# Mutating a minibinder against a DUF302 domain protein

The binder covers two neighboring patches on its target, a DUF302 domain-containing protein from Actinomycetes. One is the charged end of a helix and the loop that follows it. The other is a helix face where leucines lie among lysines.

Target sequence: MPQDLITRTSSLSVAETVERVRAGLDERALTLFALIDHAKGARDAGFTLADEVLLVFGNPAAGTPVMQADPRAGLELPLRLLIWDDAGVTRLAYRDLETLAGSFALADRVDTLHKLALVMKLLLSEVPEAADPS

Starting design, a 91-residue minibinder: SFADYSPAERKKVRRNAYERLQRAIDSGDQELVDRFYSAFNEVAESDPYLRELRDLSEDGFDPDFLYALPNEHFELGLAKAGISIADLLAA

Computed backbone of the complex, before any changes:
Amino acid sequence: MPQDLITRTSSLSVAETVERVRAGLDERALTLFALIDHAKGARDAGFTLADEVLLVFGNPAAGTPVMQADPRAGLELPLRLLIWDDAGVTRLAYRDLETLAGSFALADRVDTLHKLALVMKLLLSEVPEAADPS
Amino acid sequence: SFADYSPAERKKVRRNAYERLQRAIDSGDQELVDRFYSAFNEVAESDPYLRELRDLSEDGFDPDFLYALPNEHFELGLAKAGISIADLLAA
């Protein structure tokens, strides 16, 4: 299990989940910096991959103080959300940002990292969950 | 409900609410500022995650908290502040 990932489900398709999240970002004045359609990239290269999309987004005002404390944290920022089809179940995953305090020189930014983690959780609360078949 | 508005309408309402609070702060309209803060403090107390987010704000409650709220909580806060969504859409 990736030790730093927070995962959950969506009752919507991958495409619908992407559009719901994009709308939520735009409504909240968060910038979408990139959308990476991995399945399209796979098709263009001659492979088959189930729907998988990476969203890269954030607010420079929130992320800059973290990178001022440790520029290497720029590997983990801005925020990233992965949305993919797992055998008919739409899943979402993102980095548990609070773990960055243990990996980088961010002892003085723990509250900022916690705030970013809460913002992600609240943003995703607008996406309806599905029961996770185990 | 607010969740049933279009994304464009919800964006407009959220932006206009934030701008109204910011104008009240800048102009010293303390009555309106107090109504916003009182209403949205009550909303924050209703949910542990919202309470944590408010408590992490630099100056206590700040206007950026408004943007983080889920639709249901944002709508409730406006109602408690006596602020009409229809007026914000028309602005």

Every structure and outcome here is a computed prediction, and nothing rests on a binding experiment. Each candidate is made from the best design so far, called the template, and compared with it. All mutations are in the binder.

## Asp62→Tyr/Asn71→Leu

Q: The binder's loop residue Asp62 grazes the target's Lys115, while Asn71, in its fourth helix, lies against the target's Glu126 and makes a backbone hydrogen bond to it. What does Asp62→Tyr/Asn71→Leu do?

A: The candidate scores far below the template. Tyr62 finds no lasting contact, and Leu71 keeps the hydrogen bond but not the packing. Less polar side chains may suit these charged neighbors poorly, though either mutation could be responsible.

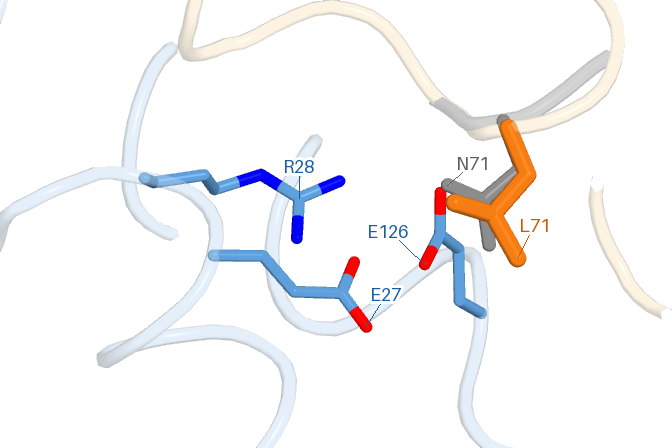
Asn71→Leu with the target's Glu27, Arg28 and Glu126, showing the old side chain in gray, the new one in orange and target residues in blue. Dashes in these pictures mark polar contacts in a single prediction; the description keeps to bonds found in a majority of the models.

## Asp62→Glu/Ala68→Val

Q: Asp62 only brushes the target's Lys115, and Ala68, in the same binder loop, is just within reach of the target's Arg28, Val119 and Leu122. How does Asp62→Glu/Ala68→Val fare?

A: It comes out behind in the prediction. Glu62 forms a salt bridge with Lys115 and Val68 packs against Val119 and Leu122, while the binder's Arg14 leaves the target's Glu27. The new contacts look favorable and do not explain the decline.

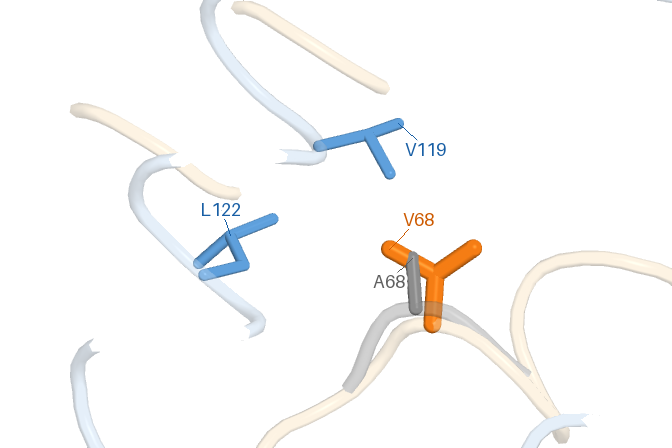
Ala68→Val with the target's Val119 and Leu122.

## Leu50→Ala/Leu56→Met

Q: In the binder's third helix, Leu50 rests on the target's Leu122, and Leu56 on its Asp111, His114 and Lys115. What follows from Leu50→Ala/Leu56→Met?

A: This pair scores below the template. Met56 keeps the same neighbors, but Ala50 hardly reaches Leu122. The binder's Tyr49 picks up that leucine, and its Tyr67 loses the target's Ala29. Thinner hydrophobic packing at position 50 is a plausible cause, though the mutations are not tested separately.

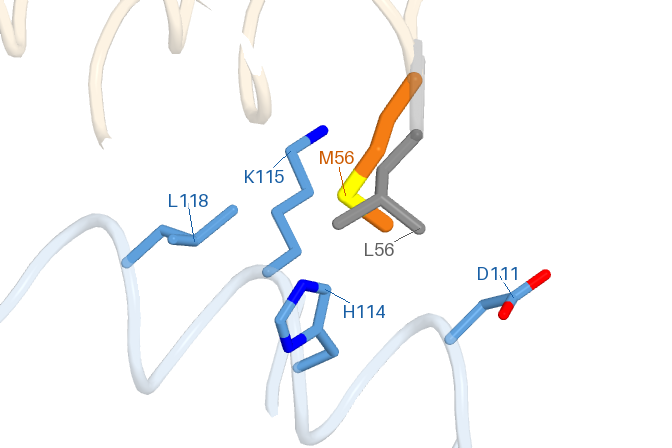
Leu56→Met with the target's Asp111, His114, Lys115 and Leu118.

## Lys11→Met/Arg14→His

Q: In the binder's first helix, Lys11 and Arg14 both lean on the target's Glu27. Lys11 also forms a salt bridge with the target's Asp26, and Arg14 sits near the like charge of its Arg28. What about Lys11→Met/Arg14→His?

A: The candidate comes out ahead in the prediction and becomes the template. The binder shifts, bringing Met11 and His14 against the target's Ala29. The binder's Arg10 switches from Glu27 to Asp26, forming a salt bridge and a hydrogen bond to its backbone. Relieving charge repulsion and covering a small nonpolar residue may both help, but neither mutation can be credited alone.

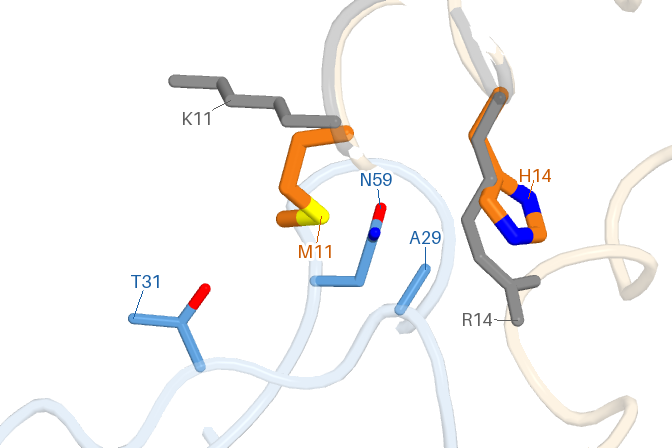
Lys11→Met/Arg14→His with the target's Ala29, Thr31 and Asn59, the earlier binder superimposed on the new pose.

## Leu69→Asn

Q: The binder's loop residue Leu69 makes only glancing contact with the target's Glu27 and Arg28. How does Leu69→Asn compare?

A: It falls far behind in the prediction, and no reliable binding arrangement emerges. Such light contacts cannot account for this. The leucine may instead support the binder's own fold, holding the loop in shape.

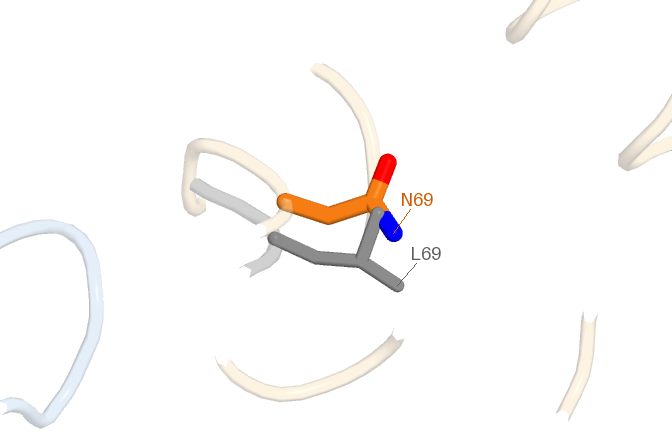
Leu69→Asn, with no target residue near enough to be drawn.

## Leu53→Asn

Q: Leu53, in the binder's third helix, nestles against the target's Lys115 and Leu118. What happens with Leu53→Asn?

A: The result scores far below the template. Asn53 moves over to the target's Leu122 and hydrogen-bonds to its Lys121, while the binder's Leu56 and Ser57 lose hold of Lys115. A short polar amide is probably a poor match for a surface formed by a leucine and the hydrocarbon stem of a lysine.

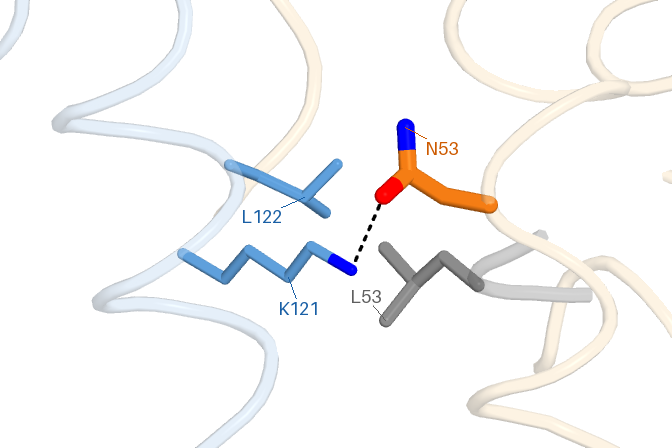
Leu53→Asn with the target's Lys121 and Leu122, the earlier binder superimposed on the new pose.

## Leu53→Trp

Q: Starting again from Leu53 on the target's Lys115 and Leu118, what does Leu53→Trp bring?

A: Tryptophan comes out behind in the prediction, though less so than asparagine. It retains Leu118 but not Lys115, and the binder's Tyr67 and Ala68 lose the target's Ala61 and Val119, respectively. The ring supplies nonpolar surface, but its bulk seems to disturb the neighboring loop.

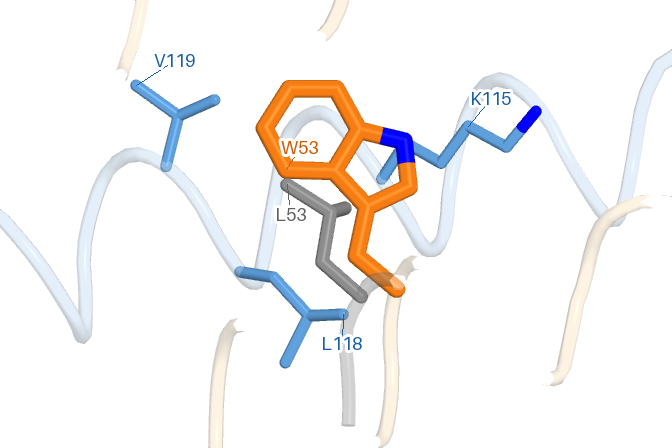
Leu53→Trp with the target's Lys115, Leu118 and Val119.

## Leu56→Tyr/Tyr67→Gln

Q: The binder's Leu56 now contacts the target's His114, Lys115 and Leu118. Its loop residue Tyr67 makes a backbone-to-backbone hydrogen bond with the target's Ala29 and packs among Ala29, Leu30, Asn59, Ala61, Ala62 and Val119. Where does Leu56→Tyr/Tyr67→Gln land?

A: It scores far below the template. Tyr56 lies on the target's Asp111, His114 and Lys115, while Gln67 touches only Ala29 and lacks the hydrogen bond. The binder's Arg10 also loses its salt bridge. Removing the ring from a largely nonpolar pocket is a likely cost, and the bulk of Tyr56 may add to it.

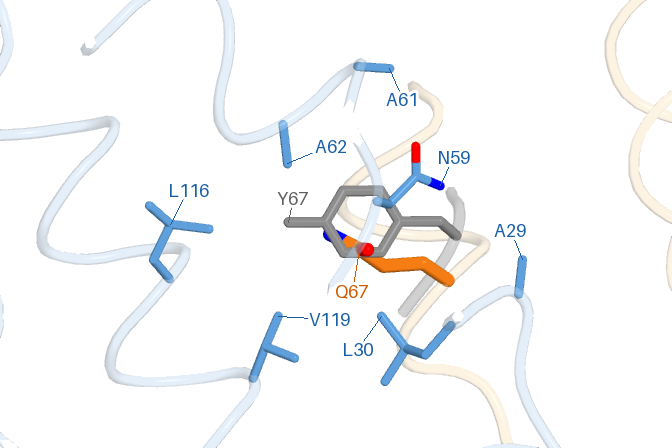
Tyr67→Gln with the target's Ala29, Leu30, Asn59, Ala61, Ala62, Leu116 and Val119.

## Leu56→Ala

Q: With the binder's Leu56 lying across the target's His114, Lys115 and Leu118, what is the effect of Leu56→Ala?

A: This candidate scores above the template and replaces it. Ala56 touches only Lys115, and the binder's Glu52 gains a salt bridge with the target's Lys121. A smaller side chain may let the two helices settle together more comfortably, which fits the setbacks of the pairs containing Met56 or Tyr56.

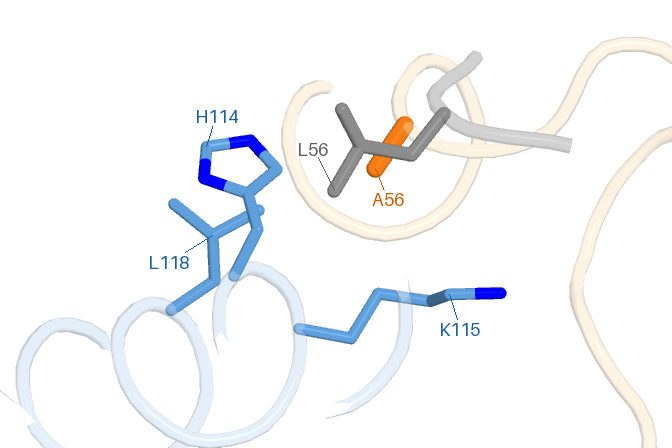
Leu56→Ala with the target's His114, Lys115 and Leu118.

## Asn71→Lys

Q: The binder's Asn71 now rests on the target's Glu27 and hydrogen-bonds to its backbone through both main chain and side chain. What does Asn71→Lys change?

A: It comes out about level in the prediction, so the template stays. Lys71 keeps the packing and the main-chain bond and adds a salt bridge with the target's Asp26. The side-chain bond disappears, as does the hydrogen bond from the binder's Arg10 to Asp26, so gains and losses may cancel.

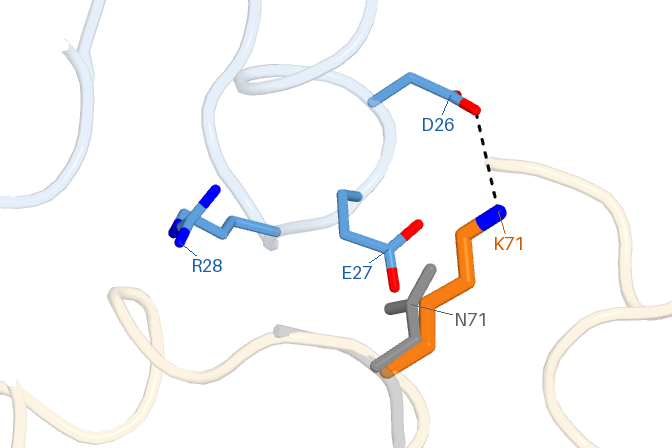
Asn71→Lys with the target's Asp26, Glu27 and Arg28.

## Leu53→His

Q: In the current template, Leu53 still sits on the target's Lys115 and Leu118. How does Leu53→His do?

A: Histidine scores far below leucine. It holds no consistent contact with the target, and the binder's Ala56 and Pro70 slip off the target's Lys115 and Glu27, respectively. As with asparagine, a polar group appears unable to replace the hydrophobic packing.

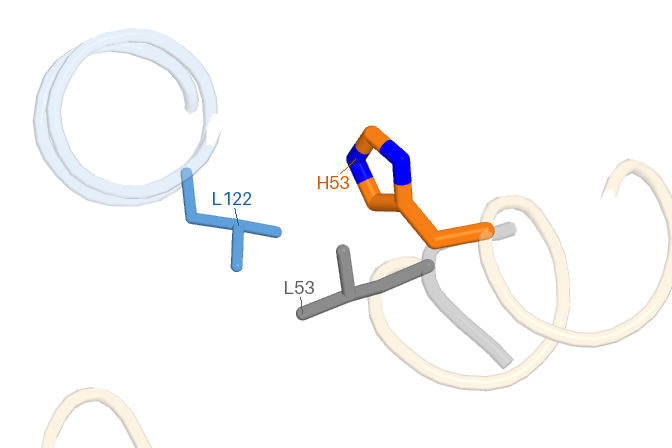
Leu53→His with the target's Leu122, the earlier binder superimposed on the new pose.

## Leu53→Glu/Ala68→Gln

Q: Besides Leu53 on the target's Lys115 and Leu118, the binder has Ala68 against the target's Val119, with a backbone hydrogen bond to its Arg28. What comes of Leu53→Glu/Ala68→Gln?

A: The pair comes out far behind in the prediction, with no dependable placement on the target. Both mutations put polar groups against nonpolar surface, and either might be enough to unseat the binder.

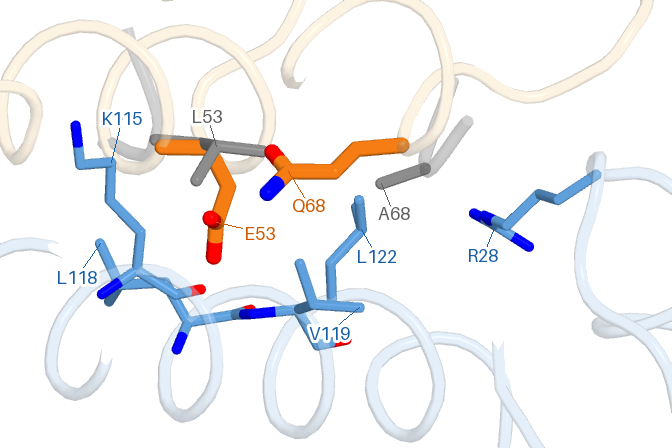
Leu53→Glu/Ala68→Gln with the target's Arg28, Lys115, Leu118, Val119 and Leu122, the candidate superimposed on the template's pose.

## Ala68→Ile

Q: The binder's Ala68 touches the target's Val119 and makes a backbone hydrogen bond to its Arg28. What does Ala68→Ile give?

A: Isoleucine scores far below alanine. It keeps both interactions and also reaches the target's Leu122, but the binder's Ser57 loses its hydrogen bond to the target's Lys115, and Pro70 comes off the target's Glu27. Space here is probably tight, as the pairs containing Val68 or Gln68 also suggest.

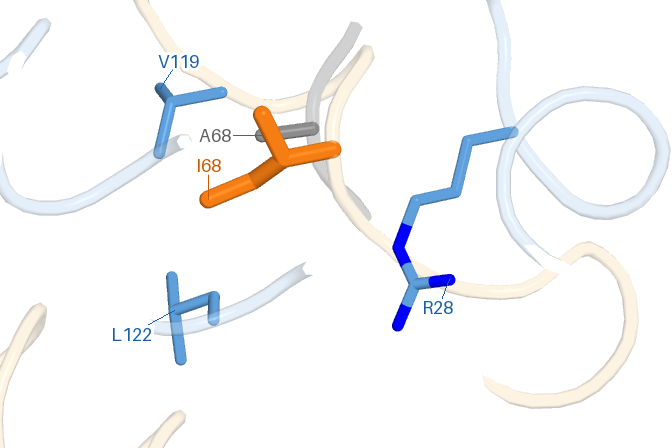
Ala68→Ile with the target's Arg28, Val119 and Leu122.

## Pro7→Ser/Phe65→Met

Q: Pro7, in the binder's first helix, skims the target's Asp26, and the loop residue Phe65 covers the target's Lys115, Leu116 and Val119. How does Pro7→Ser/Phe65→Met turn out?

A: The prediction puts it behind the template. Ser7 has no stable contact, and Met65 keeps only Lys115. A flexible chain likely covers this hydrophobic patch less well than a ring, although losing the proline could also matter.

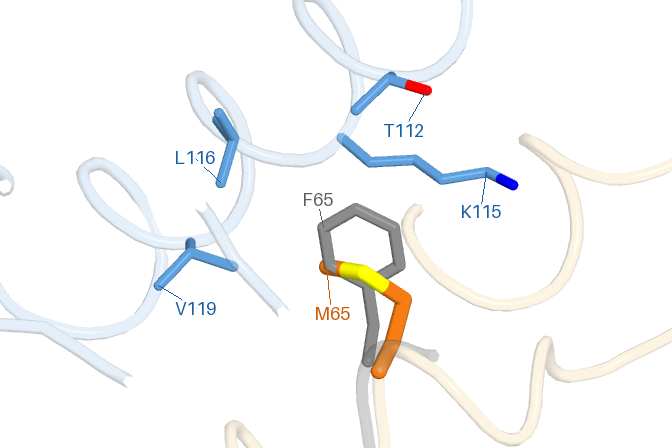
Phe65→Met with the target's Thr112, Lys115, Leu116 and Val119.

## Ala56→Lys/Leu69→Tyr

Q: The binder's Ala56 meets the target's Lys115, and Leu69 lies at the fringe of the target's Glu27 and Arg28. What results from Ala56→Lys/Leu69→Tyr?

A: The candidate scores below the template. Tyr69 stays peripheral, and Lys56 contacts the target's His114 and Lys115. The binder's Leu50 and Leu53 lose the target's Leu122 and Leu118, and the Glu52 salt bridge breaks. A long, positive side chain beside Lys115 may push the helices apart, though Tyr69 could share the blame.

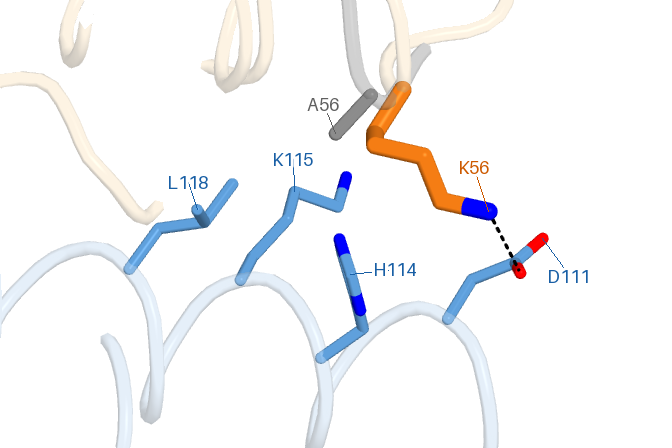
Ala56→Lys with the target's Asp111, His114, Lys115 and Leu118.

## Arg10→Tyr/Leu50→Pro

Q: The binder's Arg10 holds the target's Asp26 by a salt bridge and a hydrogen bond to its backbone, while Leu50 packs against the target's Leu122. What does Arg10→Tyr/Leu50→Pro do?

A: It comes out far behind in the prediction, and the binder's position becomes uncertain. Tyrosine cannot form the salt bridge, and proline may distort the third helix. Their separate effects are unknown.

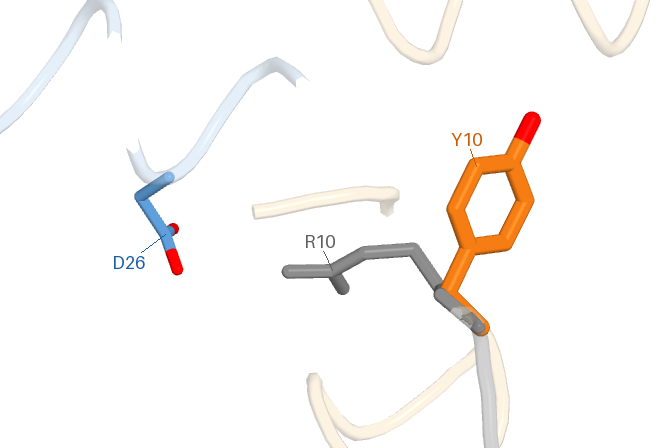
Arg10→Tyr with the target's Asp26, the candidate superimposed on the template's pose.

## The resulting design

The best design carries Lys11→Met/Arg14→His/Leu56→Ala. It scores far above the starting design, and its interface is predicted with confidence.

Final sequence: SFADYSPAERMKVHRNAYERLQRAIDSGDQELVDRFYSAFNEVAESDPYLRELRDASEDGFDPDFLYALPNEHFELGLAKAGISIADLLAA

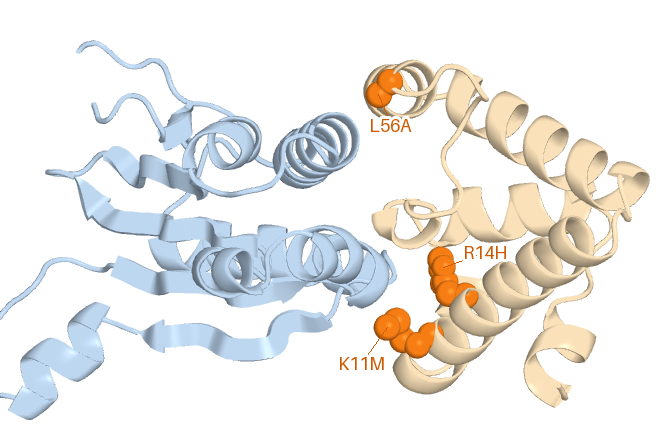
The whole final complex, with the target in pale blue, the binder in pale orange and the side chains that differ from the start as orange spheres.

## What this target wants from a binder

Along the target helix that runs from Lys115 to Leu122, the predictions favor nonpolar side chains of the right size. The clearest case is the binder's Leu53, on Lys115 and Leu118, where polar replacements fare far worse and tryptophan also loses ground. Leu50 on the target's Leu122, Phe65 on its Leu116 and Val119, and Tyr67 in the pocket by its Ala29 and Leu30 also appear to carry the interface, though they are only mutated in pairs. Alanine is preferred at binder positions 56 and 68.

Around this core, the favored design pairs the binder's Arg10, Glu52 and Asp62 with the target's Asp26, Lys121 and Lys115, respectively. It places Met11 and His14 over the target's Ala29, with no arginine at position 14 to face Arg28. The backbones of binder residues 67, 68 and 71 hydrogen-bond to the target's stretch from Glu27 to Ala29, and position 71 accepts asparagine or lysine.

The predictions argue against polar groups at binder position 53, bulk at 56 or 68, and asparagine in place of Leu69, despite how little that leucine touches the target. They give an added contact no automatic reward, especially when its neighbors lose theirs.